# A minibinder against the translation repressor RelE

The target is the translation repressor RelE from Phyllobacteriaceae.

Target sequence: MAVVQWHPRAFEQFAELDRAVQTRIQRVLTSLEAMDDVRTKLIPYRAELAGYWKLRVGDYRLVTSLREQDGQTVLVIYLAHRREVYGSRAVSALKRRNAD

Starting binder: ESSFFESLFRNMTEEQREIFYKILARKVAKRMEESGEKDPEKALREVYGSGKNAPEKEEFVDAFLSSSSDKSKKKGMKKFKKYVREELRKLRQ

In silico complex, binder last:
Amino acid sequence: MAVVQWHPRAFEQFAELDRAVQTRIQRVLTSLEAMDDVRTKLIPYRAELAGYWKLRVGDYRLVTSLREQDGQTVLVIYLAHRREVYGSRAVSALKRRNAD
Amino acid sequence: ESSFFESLFRNMTEEQREIFYKILARKVAKRMEESGEKDPEKALREVYGSGKNAPEKEEFVDAFLSSSSDKSKKKGMKKFKKYVREELRKLRQ
């Protein structure tokens, strides 16, 4: 069992999405919370995003960090269409949110 | 399917709920200005509650307005209408 949390700015991005995309993301996150090990579903990022984990939902990507001190906590830090997550502006925003 | 909607809204923190209310109110206020619709509840249902896959949309809206264990749909709608009025003022400035 895992816990999913949202950085406030990432939740704003979620709230802006169409309801169909919101529903699909919620379904995936509910499934993730029920897993014994979320790393089975998460894909580690490389290069500039090393240390973060990708969760794919259709054309969208959730950039997460994983804390494993007391079970698994997945913090959604950034949400974007798959092409937007690789821009330098997105990387800078994500790192600022992670420092919060 | 109702468990997905209930889980989403029941598990929102107060901060997340405020964010969601404000963003949805902005969408609804914009819809009302574009269409001339004067009823925020009807506009809300047009943005999220009707159209393709209407049953799922309606369940989403109703669950949202009734979300939290202690809140009624009436109280949720009243709070939502307050946010819509604020967003309408901004659009009309």

All structures and effects described here are computational predictions, and none has been confirmed by experiment.

## The binder's helices and their flanks

Round 1 makes K27R + K57R in the binder. K27, on helix 2, hydrogen bonds to the backbone of target A15, E16 and L17 and lies against E16, while K57, in a loop, only grazes target R19. Predicted binding is far weaker, and the variant has no reliable placement on the target. Lysine's compact ammonium group may suit that cluster of backbone atoms better than arginine's broad, flat guanidinium, though the two mutations cannot be judged separately.

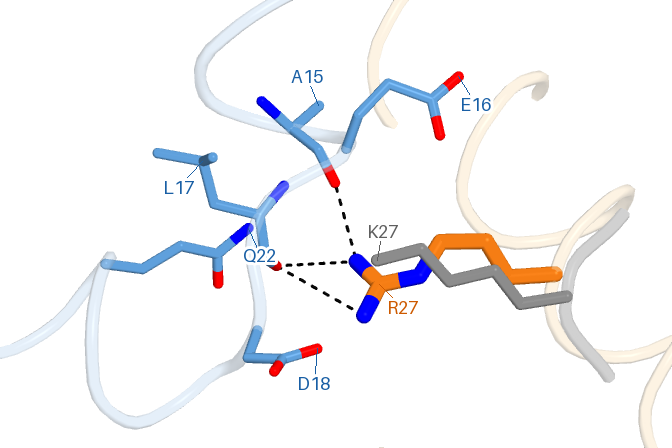
K27R near target A15, E16 and L17, with the old side chain in gray, the new one in orange and target residues in blue. The close-ups each come from a single predicted structure, whose polar contacts are dashed; the discussion ignores those that don't recur across predictions.

In round 2, L8M replaces a helix 1 leucine that rests against target F14 and Q26. The mutation is predicted to impair binding. Methionine touches the same residues, so the contacts do not explain the loss; its greater flexibility may be a cost when it reaches nothing new.

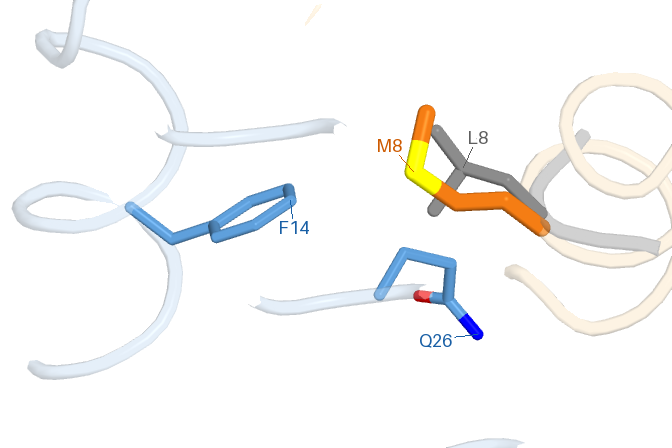
L8M beside target F14 and Q26.

Round 3 tries F60E on binder helix 4, where the phenylalanine just brushes target Q22. Predicted binding is essentially unchanged. The glutamate forms a salt bridge with target R19, and binder F4 picks up target Q26, but an exposed ion pair may do little more than repay the water it displaces. The starting design remains the current lead.

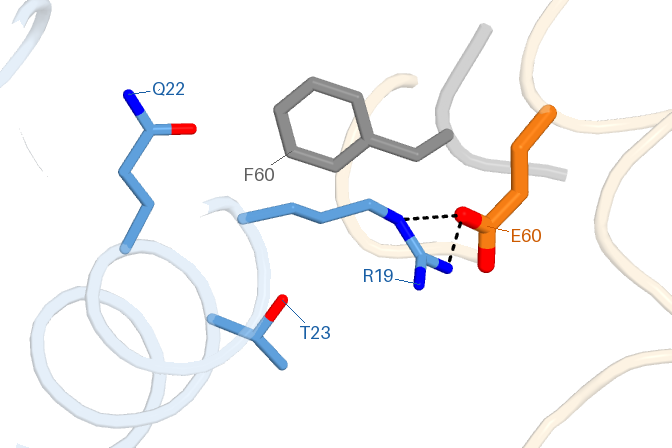
F60E with target R19, Q22 and T23.

Round 4 shortens a helix 2 side chain with I23V. The isoleucine sits against target E12, A15 and E16. This mutation is predicted to stabilize the complex, and it is carried forward. Valine keeps A15 and E16 but lets go of E12, while binder F5 now meets target R19. Perhaps the smaller hydrophobic group lets the helix settle more comfortably, with less carbon crowding an acidic residue.

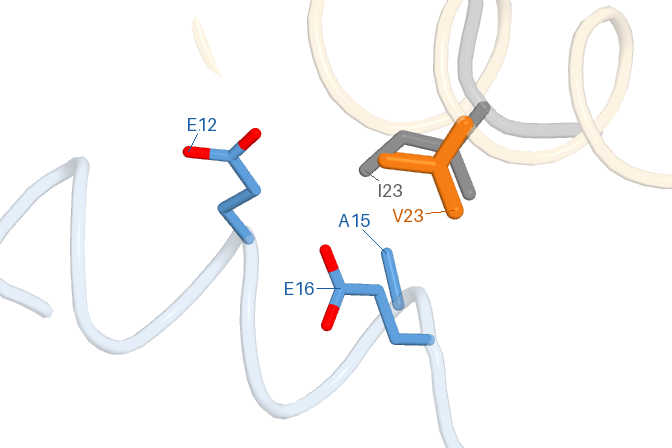
I23V facing target E12, A15 and E16.

Round 5 makes S35T farther along helix 2, at a serine with no persistent target contact. Predicted binding stays about the same. Threonine also stays clear of the target, so the extra methyl presumably has nothing to act on, and the serine is retained.

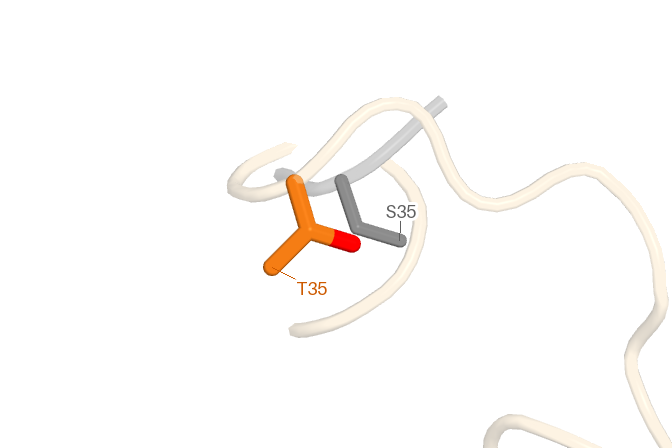
S35T, with no target residue close enough to be drawn.

## Helix 2 and the surface around target R19

Round 6 combines F20N + R26N on helix 2. Binder F20 covers target F11, A15 and Q22, and binder R26 forms a salt bridge with target E16. The pair is computed to be strongly unfavorable, leaving no trustworthy model of the complex. Asparagine supplies neither a broad nonpolar face nor a positive charge, and either loss could be responsible.

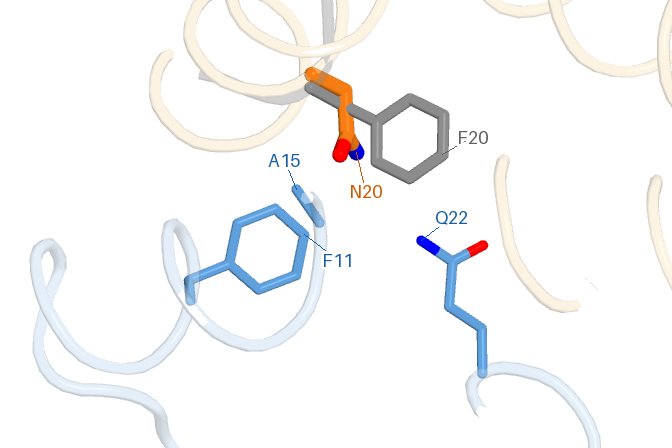
F20N laid onto the earlier design's pose, near target F11, A15 and Q22.

Round 7 tests F60V. In the current lead, binder F60 lies against target R19. Predicted binding is more or less unchanged, so the mutation is not adopted. Valine makes no lasting contact with the target, which suggests that the ring's contact with R19 is dispensable in this design.

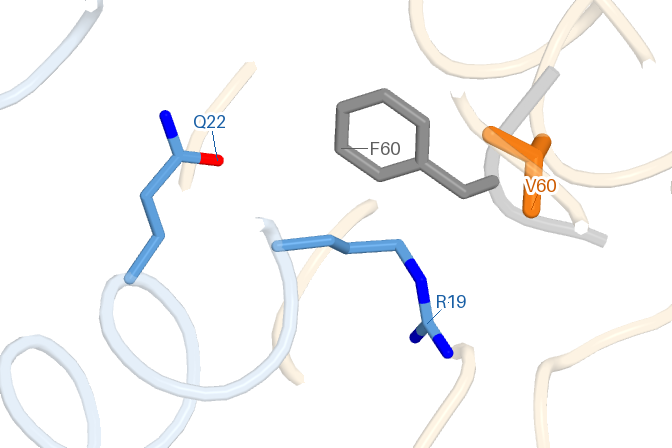
F60V near target R19 and Q22.

Round 8 enlarges that same ring against target R19 with F60W. Again, predicted binding hardly moves. Tryptophan keeps the R19 contact; elsewhere, binder E1 gains a salt bridge to target R27 and binder Y48 a hydrogen bond to target Q22. These additions seem to count for little, and F60 stays.

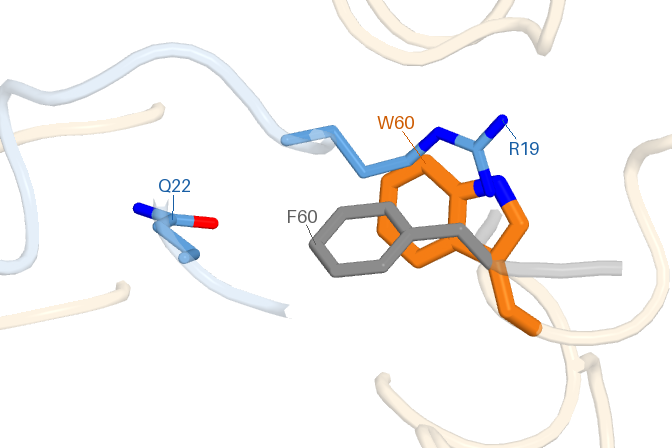
F60W near target R19 and Q22.

In round 9 the mutations are F4E + R26P. Binder F4, on helix 1, lies across target T23, Q26 and R27, while binder R26 pairs with target E16. Together they are predicted to destabilize the complex severely, and no dependable binding mode emerges. Proline removes the charge and lacks the backbone NH needed within a helix, so it may distort helix 2. The loss of the ring at position 4 could contribute too.

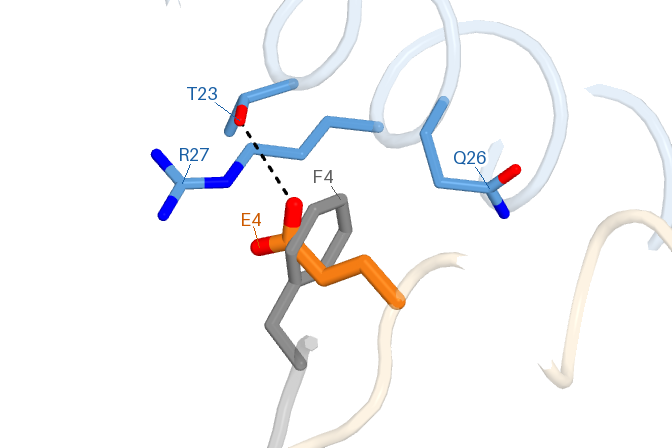
F4E beside target T23, Q26 and R27.

Round 10 brings Q16M + F20H. Both original binder residues touch target F11, and F20 also reaches target A15 and Q22. Predicted binding is much weaker, with the binder's position left uncertain. Histidine is aromatic, but smaller and more polar than phenylalanine, and may be a poor cover for the nonpolar F11 and A15. A cost from the methionine cannot be excluded.

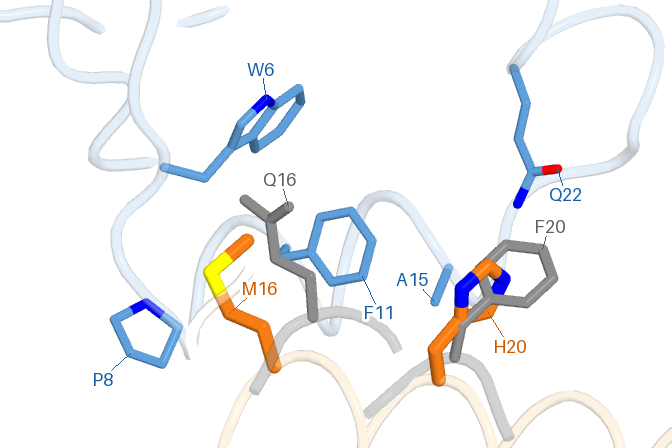
Q16M + F20H with target W6, P8, F11, A15 and Q22.

Round 11 pairs K27Y + F60D, replacing the binder lysine that bonds to the backbone of target A15, E16 and L17 and the ring that rests on target R19. Predicted binding is sharply reduced, and the complex cannot be modelled with confidence. Since position 60 has already tolerated an acid, suspicion falls on the tyrosine, whose neutral hydroxyl is unlikely to reproduce the lysine's hydrogen bonding. That remains an inference from a double mutant.

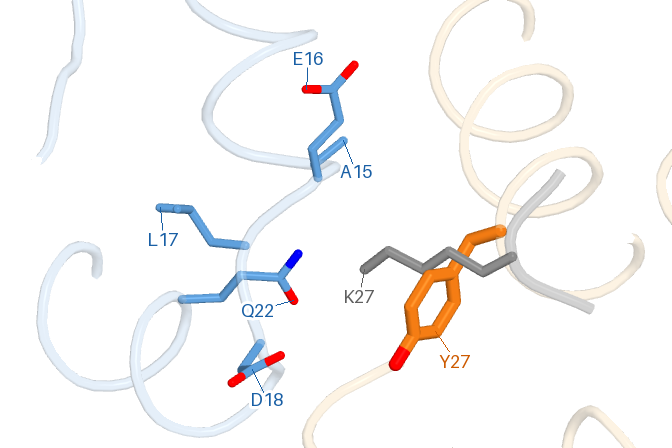
K27Y laid onto the earlier design's pose, near target A15, E16 and L17.

Round 12 changes two binder rings, F5W + F20Y. F5 contacts target R19, and F20 sits on target F11, A15 and Q22. The combination is predicted to improve binding and joins I23V in the current lead. W5 stays against R19, while Y20 preserves the phenylalanine's contacts and adds a hydrogen bond to Q22. Tyrosine plausibly suits a patch that is nonpolar with a polar rim, and an indole offers arginine a wider face. Neither mutation is tested alone, so the gain belongs to the pair.

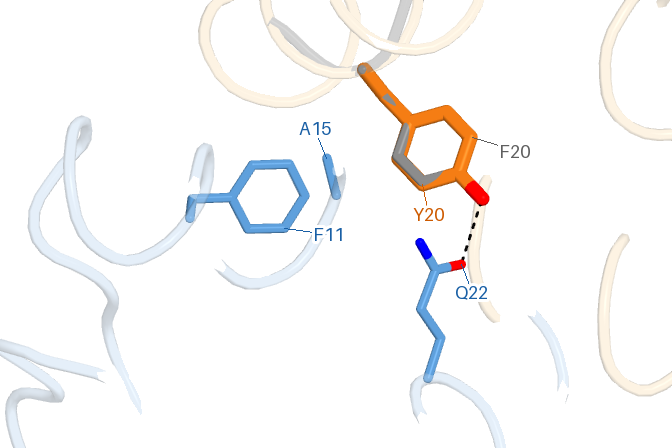
F20Y with target F11, A15 and Q22.

Round 13 makes F60M, again at the binder ring adjoining target R19. The change is computed to be unfavorable. Methionine holds no consistent target contact, but valine lost the contact without penalty, so that alone is no explanation. The background now includes W5 and Y20, which might alter what position 60 tolerates.

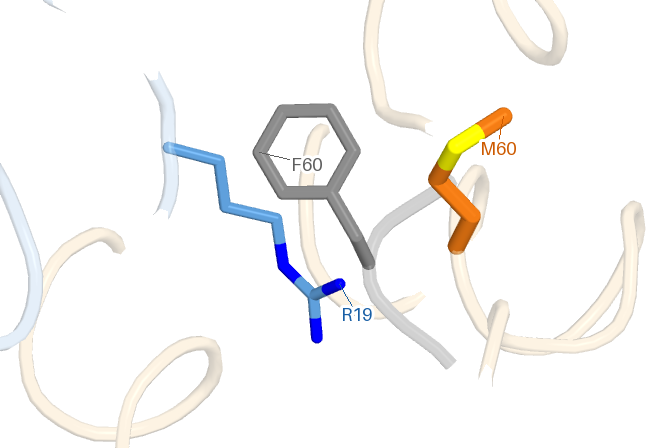
F60M near target R19.

Round 14 introduces I19N + K27R on helix 2. Binder I19 nestles among target P8, F11 and E12, and binder K27 still engages the backbone of target A15, E16 and L17. The result is a large predicted destabilization, with no credible docked arrangement. Asparagine would put a polar amide against proline and phenylalanine. K27R also figured in round 1, which adds to the suspicion that lysine's shape matters, without isolating it.

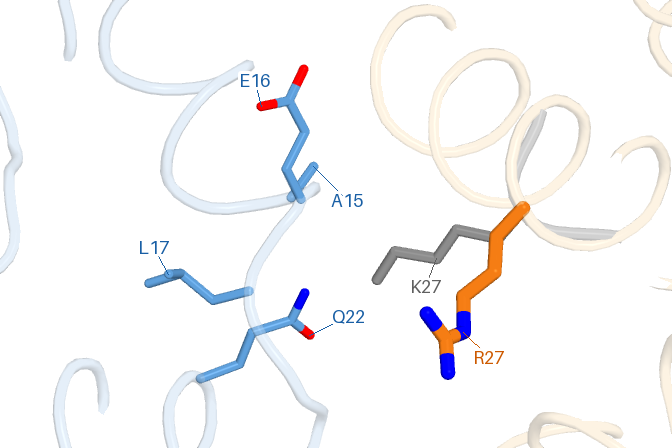
K27R laid onto the earlier design's pose, near target A15, E16 and L17.

## Helix 1 and the surface around target Q26

Round 15 tests F4E alone. In the current lead, binder F4 contacts target T23 and Q26. Predicted binding is weaker. The glutamate leaves those residues to lie against target R27 and form a salt bridge with it, and binder L8 gains contact with target F14. Apparently the ion pair does not make up for the surface the ring covered. The milder loss than in round 9 suggests that R26P contributed there, although the backgrounds differ.

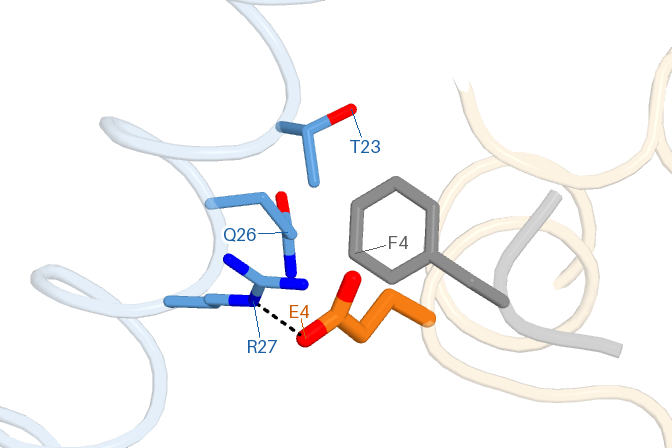
F4E with target T23, Q26 and R27.

Round 16 returns to L8M. In the current lead, binder L8 touches only target Q26. Predicted binding is improved, and the mutation is kept. Methionine holds Q26 and also reaches target F14. In round 2, leucine already touched both and the same swap was unfavorable. The intervening mutations may have shifted helix 1 enough for a longer, more flexible side chain to become useful.

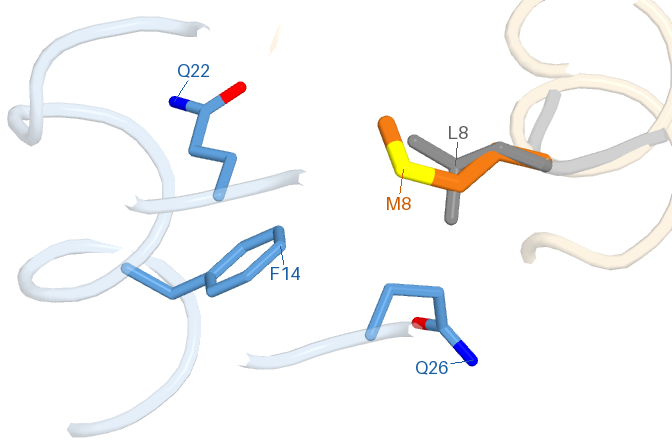
L8M with target F14, Q22 and Q26.

## What RelE wants from a binder

The best design carries F5W + L8M + F20Y + I23V. Its predicted binding is far stronger than the starting design's, and its interface is modelled with confidence.

Final binder: ESSFWESMFRNMTEEQREIYYKVLARKVAKRMEESGEKDPEKALREVYGSGKNAPEKEEFVDAFLSSSSDKSKKKGMKKFKKYVREELRKLRQ

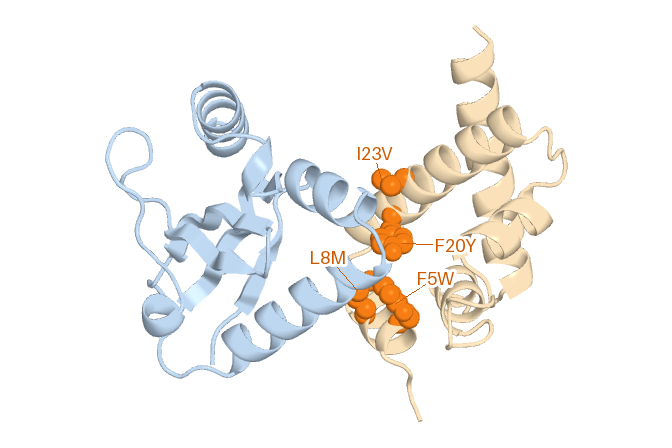
The whole final complex, with the target in pale blue, the binder in pale orange and the side chains that differ from the start as orange spheres.

The predictions favor nonpolar cover for target P8, F11 and A15, supplied by binder helix 2: isoleucine at 19, a large ring at 20 and valine rather than isoleucine at 23. Tyrosine at 20 can also hydrogen bond to target Q22. Binder M12, E15 and Q16 border this patch. Beside it, the predictions favor keeping positive charge, with binder R26 pairing with target E12 and E16, and binder K27 bonding to the backbone of target A15 through L17.

On helix 1, they favor phenylalanine at 4 against target T23 and Q26, and methionine at 8 toward target F14 once the other mutations are present. Target R19 is met by the binder's aromatic W5, Y48 and F60. Position 60 is fairly tolerant, though nothing tried there improves predicted binding and methionine reduces it.

The predictions argue against small polar residues at binder positions 19 and 20 and against replacing R26 or K27, although that evidence comes entirely from paired mutations. They also give no reason to trade a ring for a peripheral salt bridge, which is neutral at position 60 and unfavorable at position 4.